Mutating an antibody Fv against a Rhodococcus LuxR family regulator

The target was a LuxR family transcriptional regulator from Rhodococcus, possibly a single domain of it: MTTASLDHLRPPQIHAVPGQAHPMARGLRRPHLSPREIEVLLHWLRCDSKNEVAAGLFLSIGTVNTHLARIRTKYRDVGRSAPTKAALVARAVQDGLIELHEL

The starting Fv, numbered sequentially along its heavy (H:) and light (L:) chains, was: VH: QVQLPESGPRLVKPSETLSLTCSVSGESVSSRNSYWTWIRQHPGKGLEWIGNILGRGYTDYSPSLKTRLTISIDTSKNQFYLRLNSATAADTAVYYCARFGRPRSPSPIPRLALDVWGQGTTVTVSS VL: DIVMTQSPLSLPVTPGEPASISCRSSQSLLDVEGYSDLDWYLQKPGQSPQLLIYLASIRASGVPDRFSGSGSGTYFTLKISRVEAEDVGVYYCMQSLEIPFTFGQGTKVEIK

Predicted starting complex, target first:
Amino acid sequence: MTTASLDHLRPPQIHAVPGQAHPMARGLRRPHLSPREIEVLLHWLRCDSKNEVAAGLFLSIGTVNTHLARIRTKYRDVGRSAPTKAALVARAVQDGLIELHEL
Amino acid sequence: QVQLPESGPRLVKPSETLSLTCSVSGESVSSRNSYWTWIRQHPGKGLEWIGNILGRGYTDYSPSLKTRLTISIDTSKNQFYLRLNSATAADTAVYYCARFGRPRSPSPIPRLALDVWGQGTTVTVSS
Amino acid sequence: DIVMTQSPLSLPVTPGEPASISCRSSQSLLDVEGYSDLDWYLQKPGQSPQLLIYLASIRASGVPDRFSGSGSGTYFTLKISRVEAEDVGVYYCMQSLEIPFTFGQGTKVEIK
């Protein structure tokens, strides 16, 4: 775990609370993702291809790409850039949107 | 049918914490399909969105309240909560909980709206 | 923040006559998938708000067909084809495109 904490005057919690942001991510700025953006993101994280996401959500691949681009922009705008799928996984886990055992 | 009764103290002293509970029935509060929402209405005024929580604990807060605001979930009681620290007279309002969820519809539209509301509870912040 | 502006703010009506309420947003409410993320709510006297219309034009379950919504982008209209006494109350538009979600000021509909 290689995160920097904004609360280094307080000891970090060493275990995640279910349904909460990861303890090491406290103090990080969070993007304002819409409910639909979260739905698209979580499908993307669970799928092997964008074709699978598009089929599952009844969207075109172009629309899926537009959603993912907006999600990445929102993370970049808060200083937490996520240019790869692996980076998006890290962001989603940090923010409590998904837990590792669900992947 | 989903129901969302609000509860909590109706009188709060200035500088203390305003705390409310929404009890959810008819759906699990941890559902991935719905956001659980707080909205308030000042006397004689319109509606103001306070914040949302997704059942896993992901929250969005109104920027104007964010520094004082906590929304949380207790899955064992199927409840979600509002805490607003450092209350002032400006926080006097009717508080509603609501579901930001998929409205029942013949068309399968993947969009959410505030389709279920609680009855509202009046909170007065006064000495 | 997206500002929602309703007109009129007060609308006295005669039962049996049509009524129309407009809502304007400070920026487009068109989302990535081509929907306008604009909803209409009615708060009857002494009651909680209830959903009437979502995505600008879709009636919620149980809402009479005398209610209709139209518009796209930045300008939206709610119409009641023939007002009934039970339609009195305050009507709100709301955008759900971006956080924070924001409401119009409300339009109070009352019988003349």

Every structure here, and every gain, loss or lack of change, is a computed estimate rather than a measurement.

The first trial was H:p.Tyr35Val/L:p.Val32Asp. In CDR-H1, H:Tyr35 rested on the target's Pro35, while L:Val32 in CDR-L1 lay against its helical Thr66, His67 and Arg70 (target residues carry no prefix). The pair was predicted to bind far worse than the start. No reliable pose emerged, though shrinking one packing residue and charging another could each have been costly.

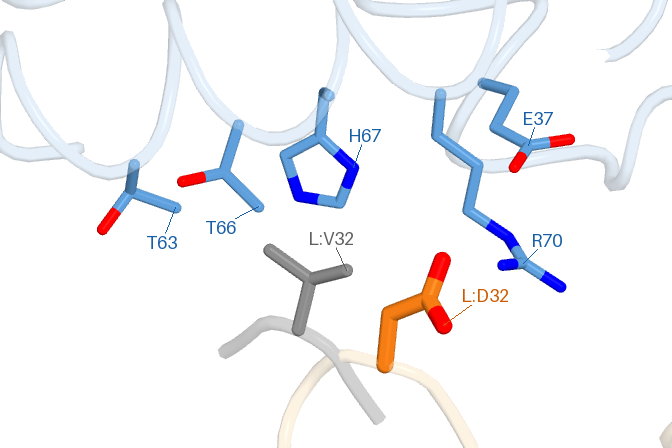
L:p.Val32Asp near Thr66, His67 and Arg70, with the old side chain gray, the new one orange and the target's residues blue. The close-ups each come from a single predicted structure, whose polar contacts are dashed; the description keeps to bonds found in a majority of the models.

Trial 2, H:p.Thr59Glu, changed a CDR-H2 residue hydrogen-bonded to Arg30 through both backbone and side chain. Predicted binding stayed about level, and the start remained the working design. Glutamate kept the backbone bond and formed a salt bridge with Arg30, a gain perhaps offset by lost contacts at H:Arg56 and H:Gly57.

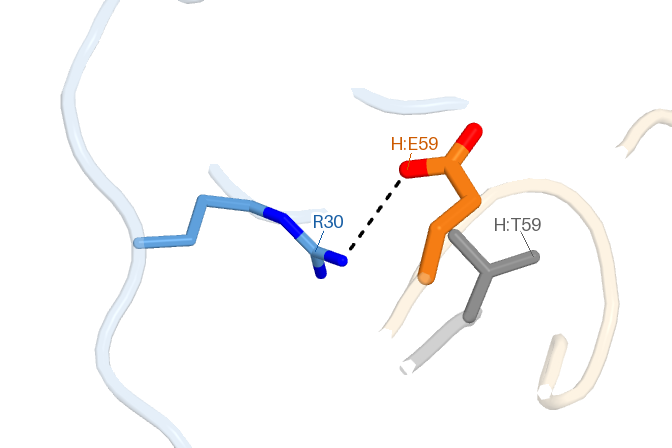
H:p.Thr59Glu beside Arg30.

Trial 3, H:p.Tyr35Asp/L:p.Val32Tyr, revisited the residues on Pro35 and on Thr66, His67 and Arg70. The calculation strongly disfavored it. Again no pose could be trusted; a carboxylate is a poor partner for proline, but the bulky light-chain tyrosine may have been as disruptive.

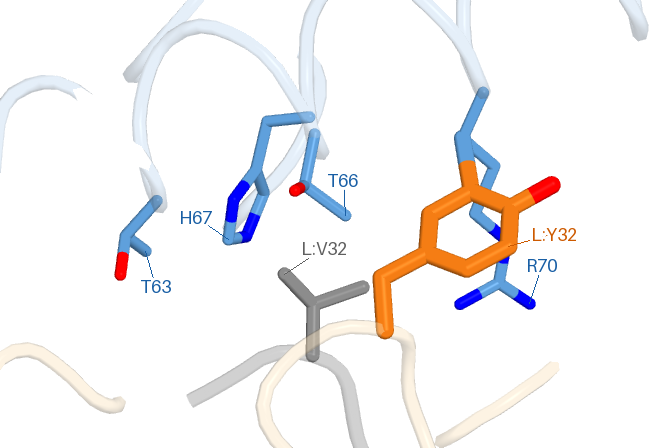
L:p.Val32Tyr near Thr63, Thr66, His67 and Arg70.

Trial 4 was H:p.Tyr58Phe/L:p.Val32Leu. In CDR-H2, H:Tyr58 lay against Ile38, Asp95 and Leu97 and hydrogen-bonded to the Pro31 backbone, while L:Val32 sat on its helix. This variant was predicted to bind worse. Both replacements kept their packing partners, but phenylalanine lost the hydrogen bond and L:Ile99 left His32. The missing hydroxyl or the longer leucine could have been responsible.

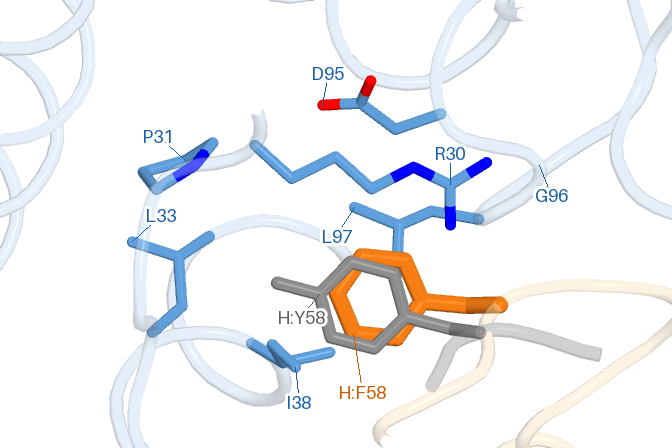
H:p.Tyr58Phe among Pro31, Ile38, Asp95 and Leu97.

In trial 5, H:p.Tyr35Trp enlarged the ring resting on Pro35. The calculation favored it, and it became the working design. Tryptophan reached Ile38 as well, probably covering this nonpolar helical patch more fully. The pose shifted, bringing L:Phe101 onto Pro35 and H:Pro110 onto Phe58, although CDR-H2 gave up hydrogen bonds to Gly19, Gln20 and Pro31.

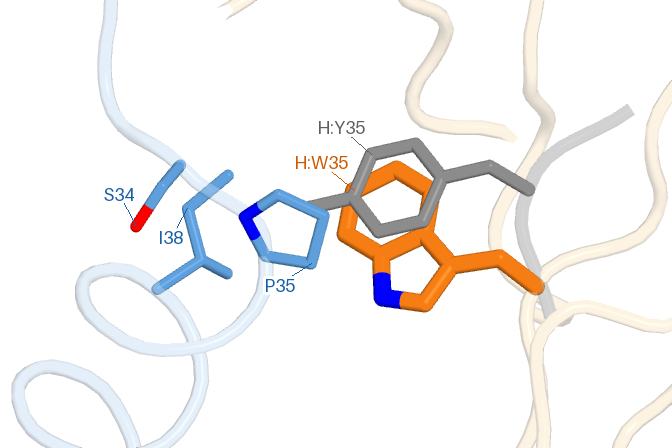
H:p.Tyr35Trp beside Ser34, Pro35 and Ile38.

Trial 6, H:p.Asp60Tyr/L:p.Val32Ile, altered a CDR-H2 aspartate salt-bridged to Arg30 and the valine on Thr66, His67 and Arg70. Predicted binding was far worse than for the working design. In a shifted pose, tyrosine packed against Leu33 and bonded to its backbone, while isoleucine kept valine's partners. Losing the salt bridge seemed the likelier cause, though it was not tested alone.

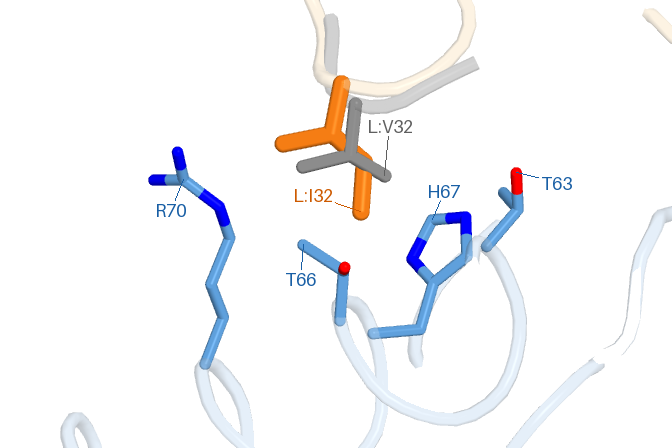
L:p.Val32Ile near Thr66, His67 and Arg70.

Trial 7 made H:p.Gly57Arg in CDR-H2, where glycine only grazed Pro18 and Gly19. The calculation was essentially indifferent, and the mutation was not kept. Arginine met Gly96 and formed a salt bridge with Glu99, but the pose moved and H:Arg56 left Leu97, so this may have been an even trade.

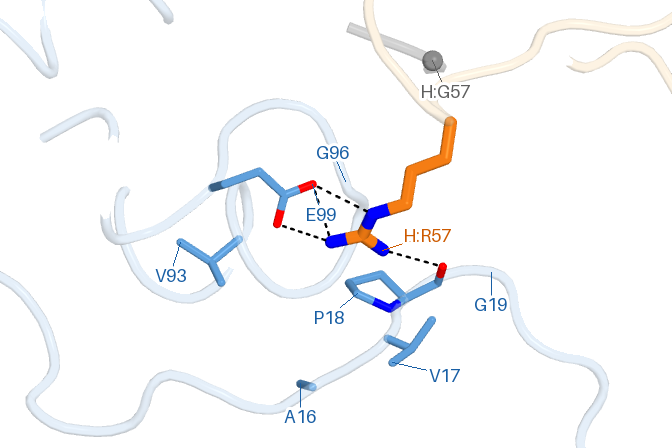
H:p.Gly57Arg near Pro18, Gly19, Gly96 and Glu99.

Trial 8 was H:p.Arg32Tyr/H:p.Tyr58Ser. In CDR-H1, H:Arg32 paired with Glu102 but sat near the similarly charged Arg46; H:Tyr58 now hydrogen-bonded to Arg30 and packed against it, Ile38 and Leu97. The pair was disfavored by the calculation. The new tyrosine touched Leu42 and bonded to Arg46 and Glu102, while serine bonded to the backbone of Asp95 and Gly96. Serine no longer reached Arg30 or Ile38, however, and that loss may have outweighed the new bonds.

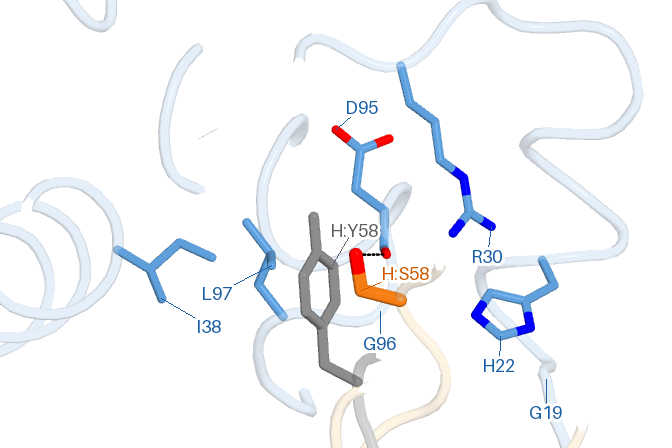
H:p.Tyr58Ser among Arg30, Ile38, Asp95, Gly96 and Leu97.

Trial 9 combined H:p.Arg56Trp/H:p.Pro110Gln. H:Arg56 contacted Gly19 and Leu97 and paired with Glu102, close to Arg46; H:Pro110 in CDR-H3 touched Phe58 and bonded to Arg36 through its backbone. Predicted binding hardly moved, so the working design stood. Tryptophan packed against Leu42 and Leu97 and bonded to the target backbone, whereas glutamine merely brushed Arg36. Gains and losses may have cancelled.

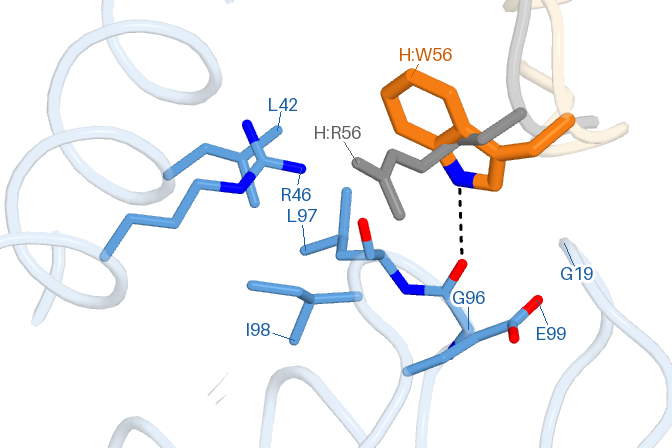
H:p.Arg56Trp near Leu42, Arg46, Gly96 and Leu97.

Trial 10, H:p.Leu112Lys/L:p.Glu98Asp, changed residues in CDR-H3 and CDR-L3 that had no persistent target contact. The variant was predicted to bind better, and both mutations were carried forward. Lysine formed a salt bridge with the helical Glu39, and aspartate hydrogen-bonded to His32. As the pose adjusted, H:Pro108 reached Phe58 and H:Pro110 reached Leu57. Two idle positions had found polar partners, and either or both could account for the gain.

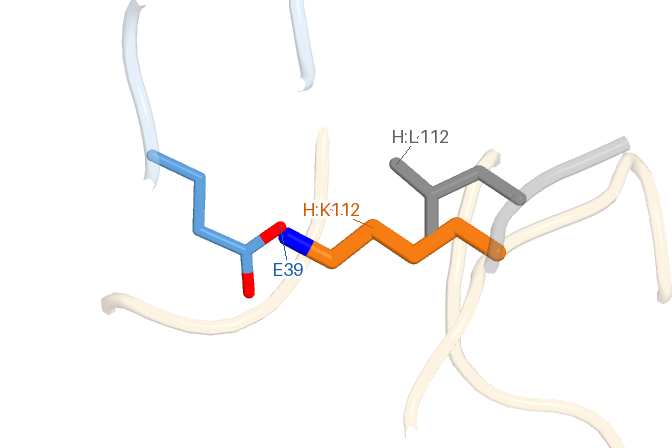
H:p.Leu112Lys beside Glu39.

Trial 11 was H:p.Arg32Leu/H:p.Pro110Val. H:Arg32 lay against Arg46, positive charge beside positive charge, and H:Pro110 rested on Leu57 and Phe58. Favored by the calculation, this pair joined the working design. Leucine only skimmed Leu42, Arg46, Leu97 and Ile98, while valine stayed on Leu57 and made a backbone hydrogen bond to Arg36. Relief of repulsion may have helped, as may a backbone freed from proline's ring.

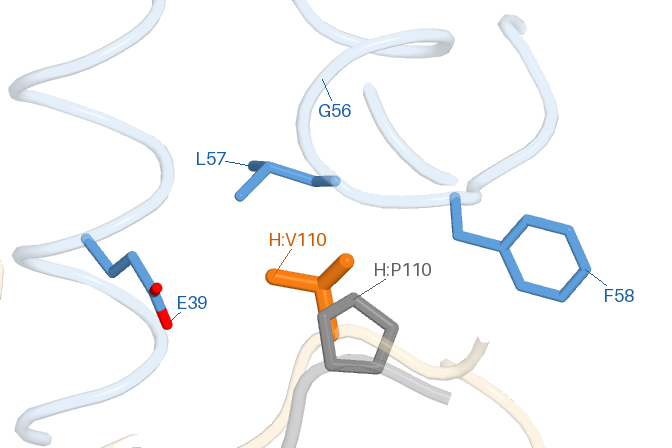
H:p.Pro110Val near Glu39, Leu57 and Phe58.

In trial 12, H:p.Lys112Glu/L:p.Phe101Leu replaced the lysine paired with Glu39 and the CDR-L3 ring on Pro35. The result was predicted to bind far worse and was set aside. Glutamate now faced a like charge, and leucine made no lasting contact. Although H:Arg102 picked up Glu39 in the shifted pose, this apparently could not make up for the repulsion and lost packing.

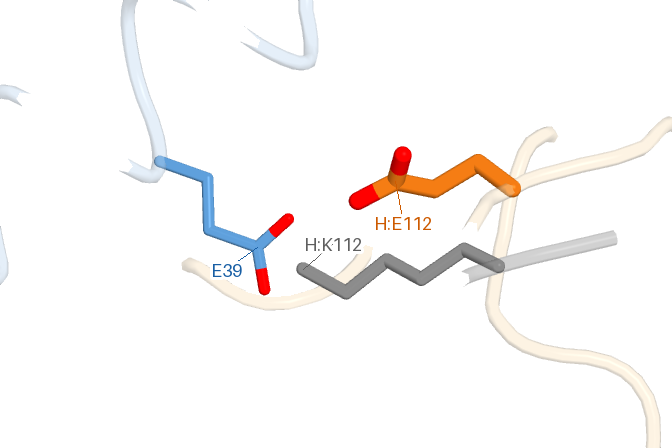
H:p.Lys112Glu beside Glu39.

Trial 13 was H:p.Tyr58Val/L:p.Glu33Leu. H:Tyr58 spanned Arg30, Ile38 and Asp95 through Leu97. In CDR-L1, L:Glu33 formed a salt bridge with Arg36, hydrogen-bonded to His67 and touched Leu59 and Thr63. The calculation heavily disfavored the combination. No dependable pose was found, plausibly because two well-connected residues had been removed together.

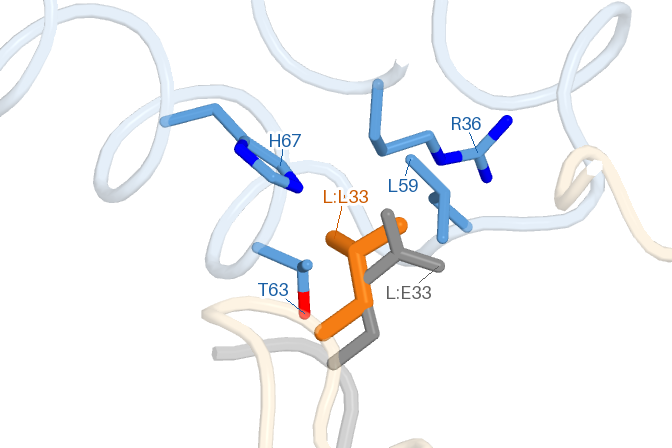
L:p.Glu33Leu, laid onto the earlier design's pose, near Arg36, Leu59, Thr63 and His67.

Trial 14, H:p.Arg111Glu/L:p.Glu33Asp, changed two neighbors of Arg36: a CDR-H3 arginine that lay against it despite their shared charge, and the glutamate linking it to His67. Predicted binding became much worse. The new glutamate found no steady partner, and aspartate kept the salt bridge but lost Leu59, Thr63 and His67. This suggested that reach mattered as well as charge, though losing the arginine's packing may also have hurt.

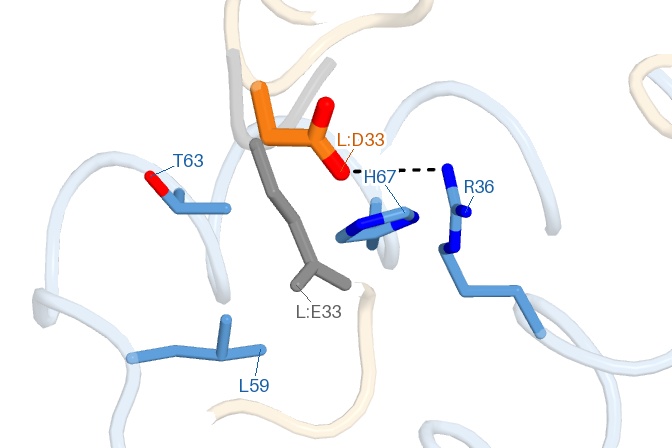
L:p.Glu33Asp near Arg36, Leu59, Thr63 and His67.

Trial 15 made H:p.Thr59Ala, at a residue now holding Arg30 only through its backbone. The calculation showed no real preference, and threonine stayed. Alanine preserved the bond, which together with the earlier glutamate suggested that this side chain mattered little.

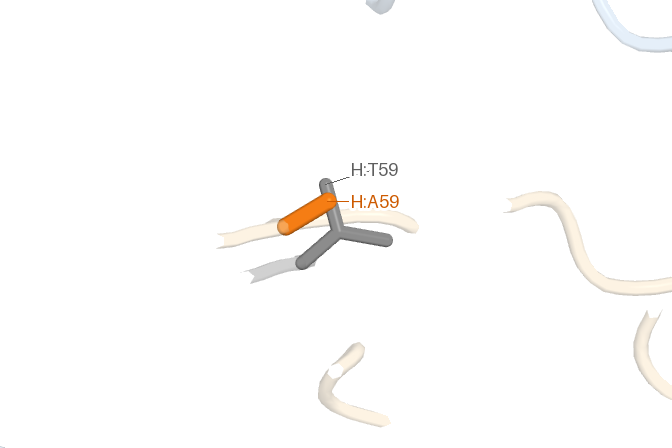
H:p.Thr59Ala, with no target residue close enough to be drawn.

Trial 16 was H:p.Trp35Tyr/H:p.Pro108Ile, changing the ring on Pro35 and Ile38 and a CDR-H3 proline on Phe58. It was predicted to bind worse and was dropped. Isoleucine still touched Phe58, but the pose shifted, H:Ile109 left that residue, and tyrosine covered Pro35 without reaching Ile38. This agreed with trial 5, although the proline mutation may have contributed.

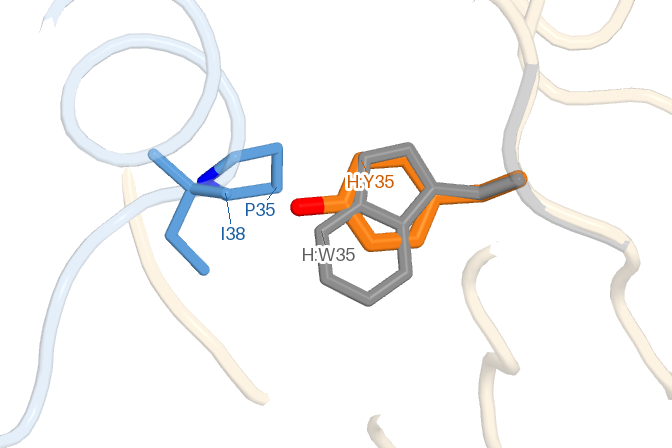
H:p.Trp35Tyr near Pro35 and Ile38, with the old binder laid onto the new pose.

The best design was that of trial 11, carrying H:p.Arg32Leu/H:p.Tyr35Trp/H:p.Pro110Val/H:p.Leu112Lys/L:p.Glu98Asp. It was predicted to bind far better than the start, with a confidently modelled interface.

Its sequence was: VH: QVQLPESGPRLVKPSETLSLTCSVSGESVSSLNSWWTWIRQHPGKGLEWIGNILGRGYTDYSPSLKTRLTISIDTSKNQFYLRLNSATAADTAVYYCARFGRPRSPSPIVRKALDVWGQGTTVTVSS VL: DIVMTQSPLSLPVTPGEPASISCRSSQSLLDVEGYSDLDWYLQKPGQSPQLLIYLASIRASGVPDRFSGSGSGTYFTLKISRVEAEDVGVYYCMQSLDIPFTFGQGTKVEIK

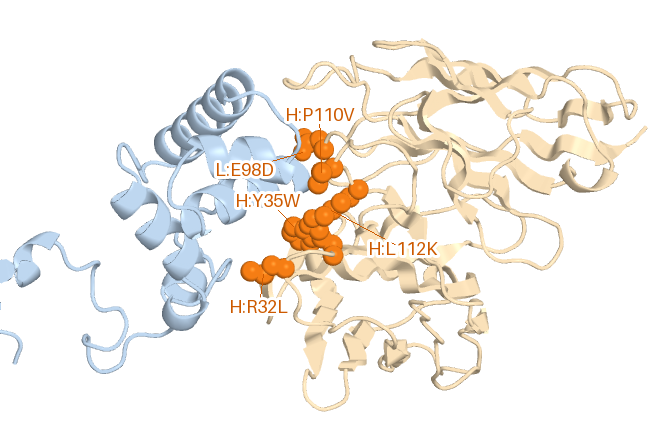
The whole final complex, with the target pale blue, the binder pale orange and the side chains that differ from the start as orange spheres.

Overall, the predictions favored aromatic cover for the target's Pro35 and Ile38, supplied by H:Trp35, H:Tyr58, H:Phe100 and L:Phe101; tryptophan at H:35 was the only gain traced to a single mutation. Around this patch they favored complementary polar groups: H:Lys112 for Glu39, H:Asp60 for Arg30, L:Asp98 for His32, and the full length of L:Glu33 for Arg36 and His67. Nonpolar CDR-H3 residues at H:108 to H:110 suited Leu57 and Phe58, and a neutral H:32 appeared to suit Arg46. Positions H:57 and H:59 tolerated the changes tried.

The calculations argued against smaller residues at H:35 or H:58, an acid facing Glu39, and loss of the acid at H:60. Every variant that replaced L:Val32 was also disfavored, so valine remained the safest choice against Thr66, His67 and Arg70. All of these cautions came from paired mutations, however, and no single substitution could be assigned the whole predicted penalty.